# Side-chain replacements in a nanobody modelled against a Brassica helicase domain

The target is a helicase C-terminal domain-containing protein from Brassica.

Target sequence: MSHVSKFRVVGLFFMVGDDNAEKTPETAFQNKKAALLQIIEENLVAKTIIFCNKIETCRKVENIFKRLDGNERQLHVLPFHAAFAQGTRLTNMEEFTLSHPEDHSLFLVCTDRASRGIDSSGVDHVVLFDFPRDPSEYVRRFSQNPFVFFMV

Starting nanobody, numbered sequentially along the chain: QVQLQESGGGLVQAGGSLRLSCTASGRTSDIVYMGWFRQAPGKEREFVATVSRRGNLPDYADSVKGRFTISRDNAKNTVYLQMNSLKPEDTAVYYCAAWLLLRRPGLRINVYWGQGTQVTVSS

Predicted structure:
Amino acid sequence: MSHVSKFRVVGLFFMVGDDNAEKTPETAFQNKKAALLQIIEENLVAKTIIFCNKIETCRKVENIFKRLDGNERQLHVLPFHAAFAQGTRLTNMEEFTLSHPEDHSLFLVCTDRASRGIDSSGVDHVVLFDFPRDPSEYVRRFSQNPFVFFMV
Amino acid sequence: QVQLQESGGGLVQAGGSLRLSCTASGRTSDIVYMGWFRQAPGKEREFVATVSRRGNLPDYADSVKGRFTISRDNAKNTVYLQMNSLKPEDTAVYYCAAWLLLRRPGLRINVYWGQGTQVTVSS
Repeated sequence: MSHVSKFRVVGLFFMVGDDNAEKTPETAFQNKKAALLQIIEENLVAKTIIFCNKIETCRKVENIFKRLDGNERQLHVLPFHAAFAQGTRLTNMEEFTLSHPEDHSLFLVCTDRASRGIDSSGVDHVVLFDFPRDPSEYVRRFSQNPFVFFMV
Repeated sequence: QVQLQESGGGLVQAGGSLRLSCTASGRTSDIVYMGWFRQAPGKEREFVATVSRRGNLPDYADSVKGRFTISRDNAKNTVYLQMNSLKPEDTAVYYCAAWLLLRRPGLRINVYWGQGTQVTVSS
């Protein structure tokens, strides 16, 4: 069996909130939102996983996509965390895993706890919207993905 | 560095309209997003609206959705906030914000603020 080269993981760090202006939870979120939307605007890919530390943050991120998508149906958000019933989570995971979208992008928005056991095959981007306690774990976990973005 | 100059604030009766403008100067080519925050007396600065460089990704706080419209004129490095159906609770100092992408070791998103413009909505 020939050796198949895998995509090398590229850890890209966004330094967010490096100003001395008024730092509040709202301004911190908006700074991270600006970084997230820059990633999307620069390279719109088929499948992205977005990790947040809290369910509350997941919901805010989901709302960004719902507001931005309007009537275009180009940005499909799929929540995957405990605020949704297990059946809904399984349906969203199945759609994320099995779809091969050509005319839209899928965004799986999850917490680290909910994401255990996620098959990352075919995922183009992994975004750590909140900085994880162990970033090396994520680099190892997604070693077969082309890009992993950390928001610092 | 960028400098942000707001204009268009003032006194208006409830139900009225105002249009705010914010013009950026300096390193404007690095701006990736612009937007508006507001701060009422005794409150923290709160998000109002943002829009991407191309003007194709507007976002709004729930409290202003459907009443306010954000837009950009990139040739003038200017962002606009059209405020309709104004309410007394919209009274605040409105601050322009610009997010810049800076390329130091690693990528960096910094936010810069204007000095603010007062909007007062009387009943």

Nothing here is measured in a laboratory: the structures are computed, and each outcome is a prediction model's judgement of the interface.

## 1. N56T and V111S

The first step changes binder N56 in CDR2, which only grazes target E41, and binder V111 in CDR3, which brushes target D19 and N31. The variant outperforms the starting design in silico and becomes the current lead.

T56 now hydrogen-bonds to target E41, and S111 to target D18. Binder S52 also gains a hydrogen bond to E41 and binder L57 settles against target L37, although binder Y33 loses its hydrogen bond to the L37 backbone and binder F47 leaves target E26. Small hydroxyl side chains plausibly suit these carboxylates, but neither replacement can be credited alone.

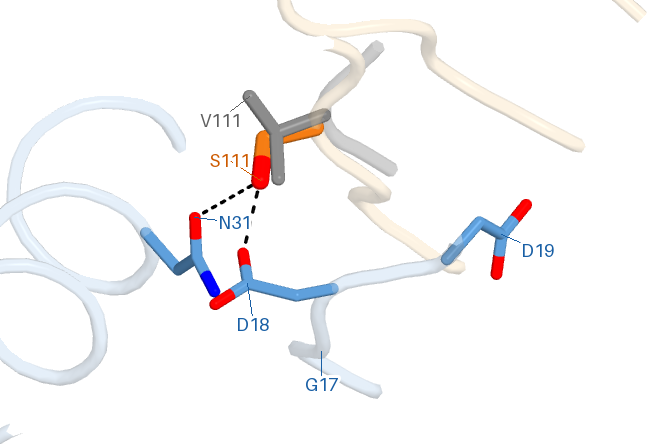
V111S beside target D18, D19 and N31, with the old side chain in gray, the new one in orange and target residues in blue. Only one of the repeated predictions is pictured each time, with dashes for its possible hydrogen bonds; the text follows the consensus of the predictions, so the two can differ.

## 2. L57F

Binder L57, in CDR2, rests against target L37 and L68. With phenylalanine here, the design performs about level with the current lead, so leucine stays.

The ring contacts target I40, E41, L68 and L75 but no longer L37, and binder W99 loses its packing against target N31. This largely hydrophobic patch seems to accommodate either side chain, with the larger one trading contacts for no net benefit.

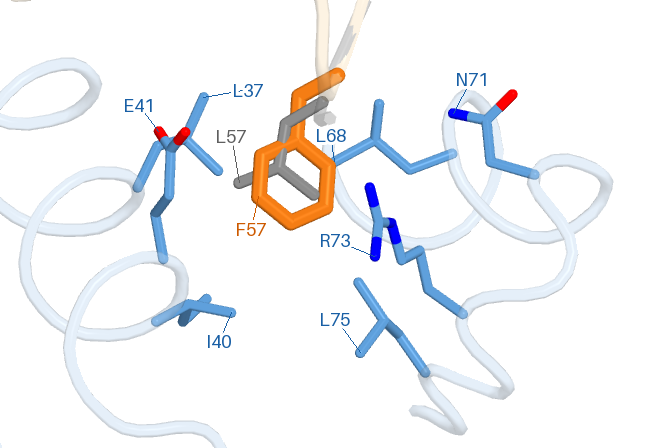
L57F among target L37, I40, E41, L68 and L75.

## 3. T56I and Y112H

This step replaces binder T56, hydrogen-bonded to target E41, and binder Y112 in CDR3, which lies against target N20. The pair underperforms the current lead by a wide margin and is dropped.

The nanobody can no longer be placed reliably, so new contacts cannot be read. Isoleucine keeps threonine's branching but lacks the hydroxyl that E41 can accept a hydrogen bond from. That is a plausible cause, though the smaller, more polar ring at binder position 112 may contribute.

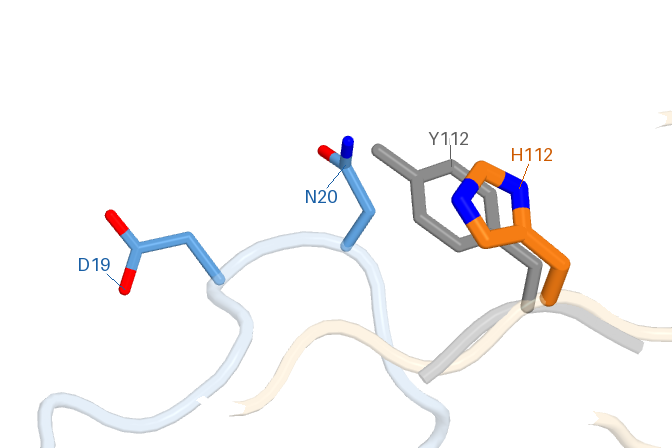
Y112H next to target D19 and N20.

## 4. W99T

In CDR3, binder W99 covers target N31 and A34 and hydrogen-bonds to N31. The threonine variant severely underperforms in silico, and tryptophan is retained.

No dependable binding geometry emerges. An indole combines a broad packing surface with a hydrogen-bond donor, and threonine is probably too short to offer either to this target helix.

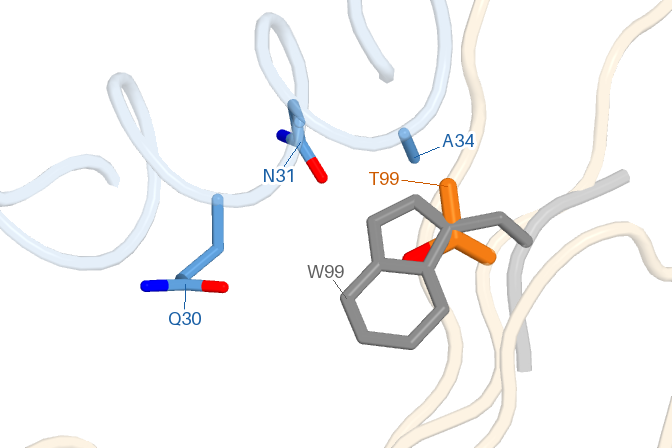
W99T with target Q30, N31 and A34.

## 5. G55E

Binder G55 sits in CDR2 and has no persistent contact with the target. Introducing glutamate makes the design greatly underperform the current lead, which stands.

The predicted arrangement becomes uncertain, and no lost contact explains why. Glycine may permit a loop conformation that other residues resist, or the added negative charge may be repelled by nearby target E41 and E72.

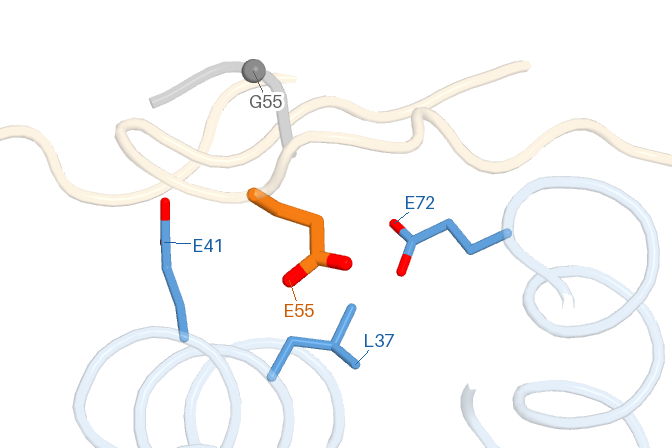
G55E, overlaid on the earlier design's pose, near target L37, E41 and E72.

## 6. R54H

Binder R54, also in CDR2, forms a salt bridge with target E42, leans on target E41 and hydrogen-bonds to it through the backbone. In silico, histidine underperforms heavily and is not kept.

The model finds no trustworthy placement. Histidine is shorter than arginine and mostly uncharged at neutral pH, so it probably complements this acidic stretch poorly.

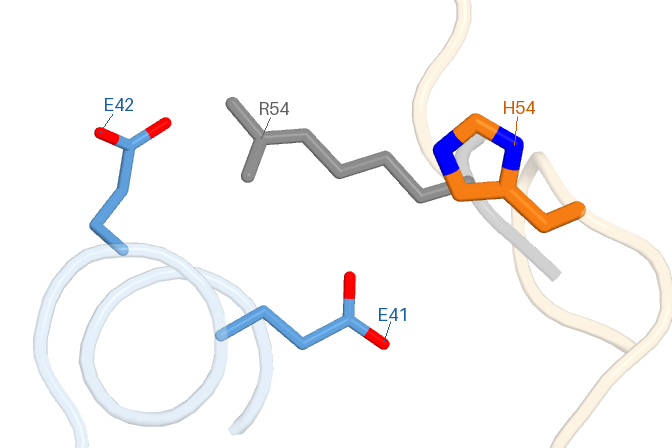
R54H beside target E41 and E42.

## 7. L107Q and R108L

Adjacent CDR3 residues change together. Binder L107 nestles against target L12 and F14 and shares a backbone hydrogen bond with target M15, on which binder R108 rests. The variant underperforms drastically, leaving the current lead in place.

Its position on the target is unresolved. Polar glutamine may be a poor partner for the hydrophobic L12 and F14, but its effect cannot be separated from the loss of arginine.

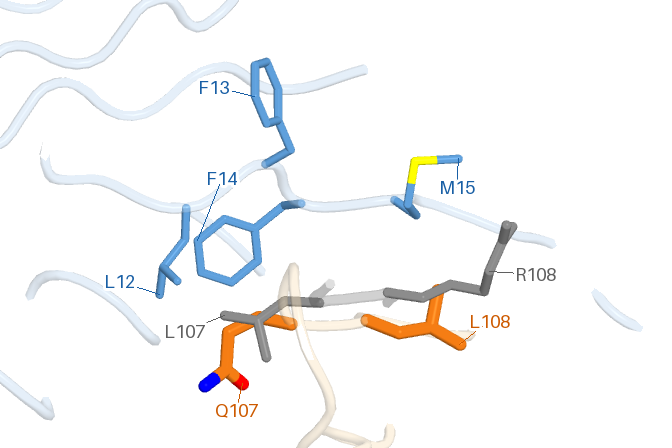
L107Q and R108L along target L12, F13, F14 and M15.

## 8. S52T

Binder S52 in CDR2 hydrogen-bonds to target E41, and threonine adds a methyl group to its side chain. This design outperforms the current lead in silico and succeeds it.

T52 keeps the hydrogen bond while packing against target L37 and E41. Nearby, binder T56 gains a backbone hydrogen bond to E41, and binder L57 extends its contacts to target I40 and E41. The methyl group likely fills a small space and helps seat the loop against the helix.

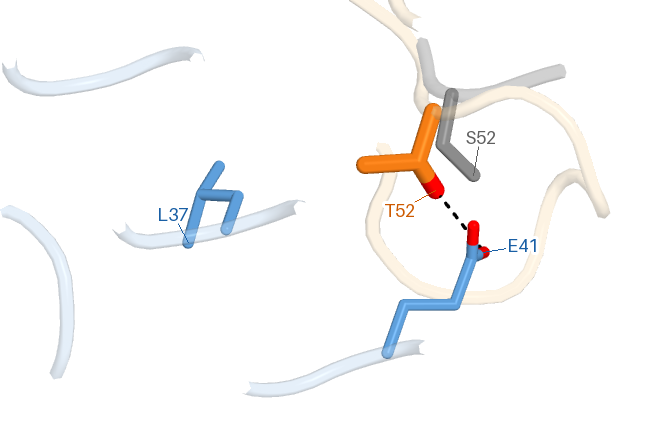
S52T with target L37 and E41.

## 9. G106L and S111I

Within CDR3, binder G106 makes no lasting target contact, whereas binder S111 hydrogen-bonds to target D18. Replacing both yields a design that underperforms the current lead and is set aside.

L106 finds no stable partner, and I111 merely skims target G17, D18 and N31. Binder T50 gains a hydrogen bond to target K33, while binder T52 loses its packing on target L37. Together with step 1, this suggests that position 111 favors a hydroxyl over a branched hydrocarbon, although neither step isolates it.

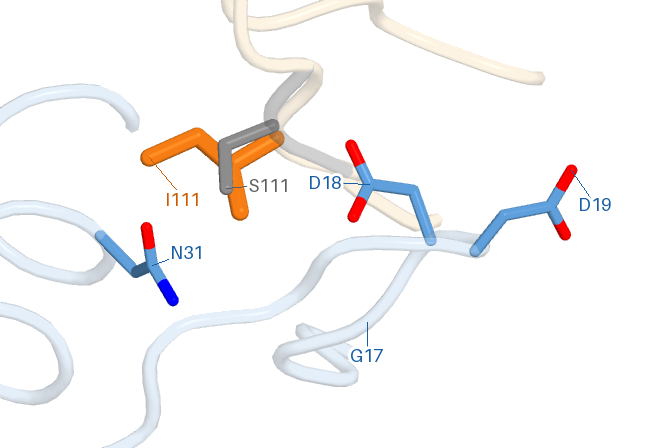
S111I near target G17, D18, D19 and N31.

## 10. R108E and N110P

Binder R108 lies against target M15, and binder N110, also in CDR3, is in marginal contact with target G17 and D19. The double replacement strongly underperforms in silico and is discarded.

No reliable complex is predicted. Reversing the charge may be unfavorable near target D18 and D19, while proline could distort the stretch of CDR3 that pairs with the target backbone. Either or both could be responsible.

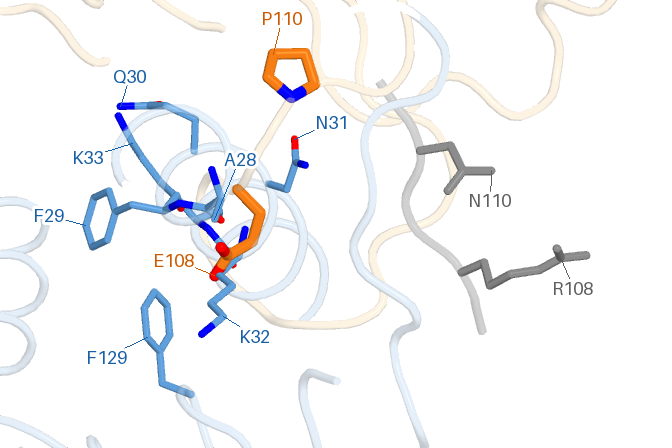
R108E and N110P, overlaid on the earlier design's pose, with target A28 through K33 and F129.

## 11. I109V

Binder I109 in CDR3 contacts target F14 and A35, and its backbone hydrogen-bonds to those of target M15 and G17. Valine, one carbon smaller, underperforms the current lead, so isoleucine remains.

V109 keeps the M15 bond and the A35 contact and now touches target N31, but it loses F14 and the G17 bond. Binder L107 also parts from target L12. In this arrangement, isoleucine's extra reach appears to help hold CDR3 along the target strand.

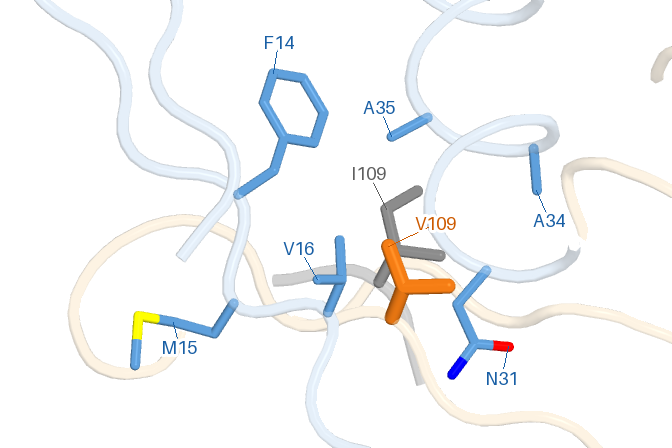
I109V among target F14, M15, N31 and A35.

## 12. D59N and Y112F

Binder D59 in CDR2 forms salt bridges with target K33 and R67 and packs against them and target L68. Binder Y112 by now scarcely reaches target N20. By a large margin, the variant underperforms in silico, and neither replacement is carried forward.

Its placement is too uncertain to assign contacts. Asparagine preserves aspartate's shape but removes its charge, making the lost salt bridges the likelier cause, though a role for the missing tyrosine hydroxyl is not excluded.

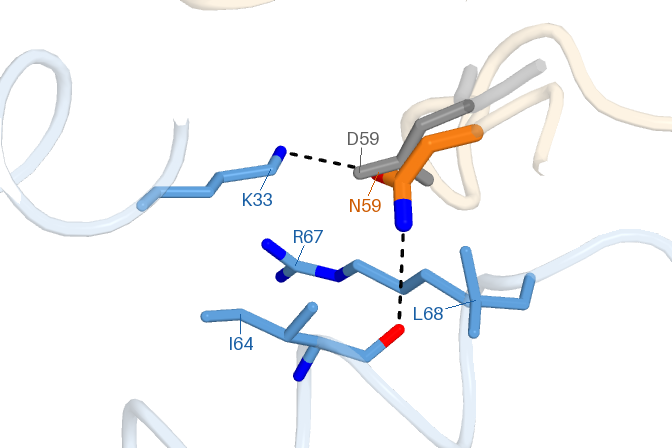
D59N with target K33, I64, R67 and L68.

## 13. P58T

Binder P58 in CDR2 makes only glancing contact with target L68 and N71. The threonine variant outperforms in silico and is adopted as the current lead.

The T58 backbone hydrogen-bonds to that of target D69. Binder R54 gains a salt bridge with target E72, and the backbones of binder G55 and T56 bond to target N71, while binder L107 loses contact with target L12. Proline lacks an amide hydrogen and restricts the backbone, so its removal probably lets CDR2 align with this target loop.

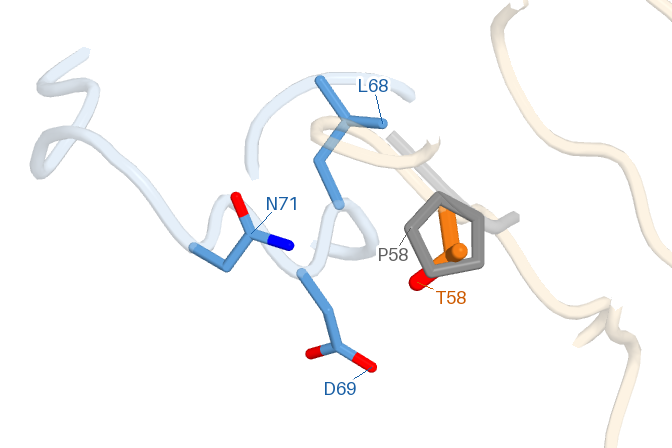
P58T beside target L68, D69 and N71.

## 14. T56Q

Binder T56 now hydrogen-bonds to target E41 through side chain and backbone, packs against target E41 and E72, and pairs with the backbone of target N71. Glutamine underperforms the current lead and is not retained.

Q56 reaches target R73 with a new hydrogen bond and keeps its packing and backbone bond to E41, but gives up the other contacts. Salt bridges from binder R54 to target E72 and binder K65 to target D69 disappear, as does the bond from binder G55 to E41. Considering asparagine and isoleucine as well, a short hydroxyl-bearing side chain seems to fit best here.

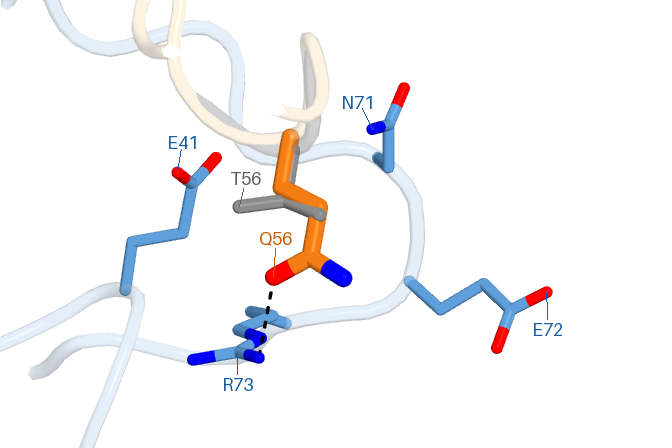
T56Q among target E41, N71, E72 and R73.

## 15. L57A and N110Q

Binder L57 is tucked against target L37, I40, E41 and L68, while binder N110 just brushes target V16. The resulting design underperforms very markedly in silico, and the current lead is unchanged.

The prediction settles on no clear binding mode. Since phenylalanine is tolerated at position 57, alanine may simply be too small to cover the hydrophobic patch, although N110Q could share responsibility.

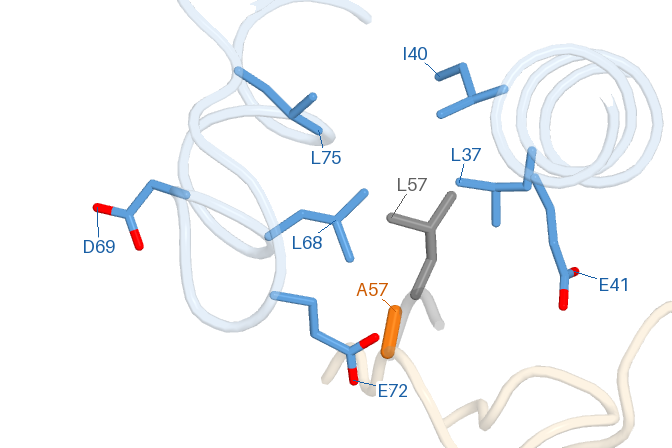
L57A with target L37, I40, E41, L68 and L75.

## 16. I109V

This replacement returns in a design that now carries P58T, where binder I109 packs only against target A35. This time valine performs roughly on a par with the current lead, which keeps isoleucine.

V109 contacts target F14 instead, and binder R54 loses its salt bridge with target E42. Isoleucine here already lacks the contacts that valine forfeits in step 11, which may explain why shortening it matters less.

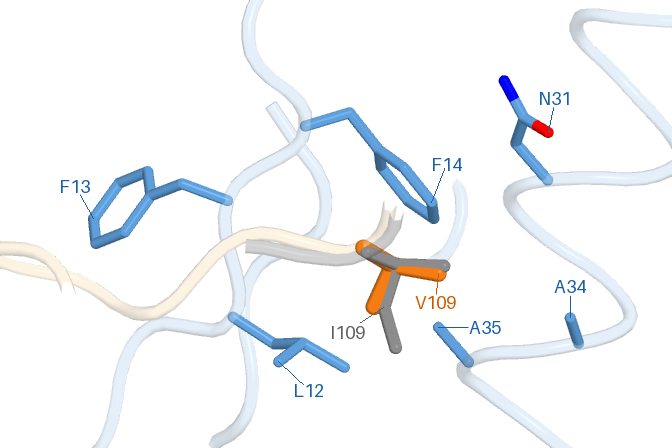
I109V near target L12, F13, F14 and A35.

## The resulting design

The best design is that of step 13, carrying S52T, N56T, P58T and V111S. It far outperforms the starting nanobody in silico, although its interface is predicted with only moderate confidence.

Final sequence: QVQLQESGGGLVQAGGSLRLSCTASGRTSDIVYMGWFRQAPGKEREFVATVTRRGTLTDYADSVKGRFTISRDNAKNTVYLQMNSLKPEDTAVYYCAAWLLLRRPGLRINSYWGQGTQVTVSS

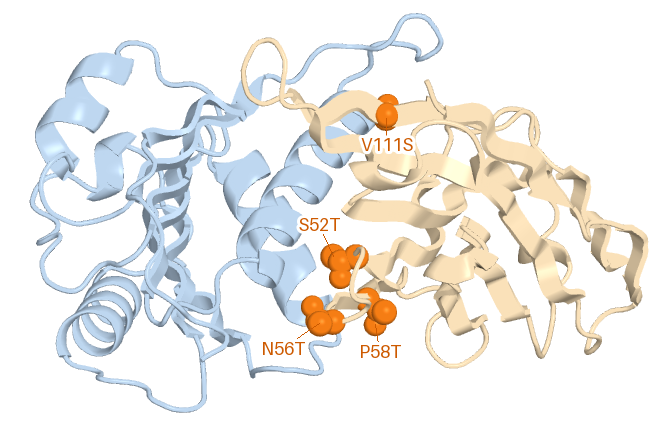
The whole final complex, with the target in pale blue, the binder in pale orange and side chains that differ from the start as orange spheres.

## What the predictions favor

CDR2 carries much of the modelled interface. The predictions favor threonine at binder positions 52 and 56 to hydrogen-bond with target E41, arginine at 54 to pair with target E42 and E72, and glycine at 55. Binder position 57 appears to need a sizeable hydrophobe, with leucine and phenylalanine both accepted. Threonine is preferred to proline at 58, probably for backbone pairing with target D69, and a negative charge at 59 complements target K33 and R67.

In CDR3, the predictions favor tryptophan at binder position 99 against target Q30, N31 and A34. Hydrophobic residues at 107 and 109 suit the surface around target F13, F14 and A35, with isoleucine the safer choice at 109, and serine at 111 suits target D18. The preferences at 59, 107 and 111, like the case against alanine at 57, rest on paired replacements and are less certain.

The changes to avoid, according to these predictions, are shrinking the large packing residues, neutralizing salt-bridge partners, exchanging short hydroxyl side chains for longer or purely hydrophobic ones, and putting glutamate in place of the CDR2 glycine that faces the target's acidic patch.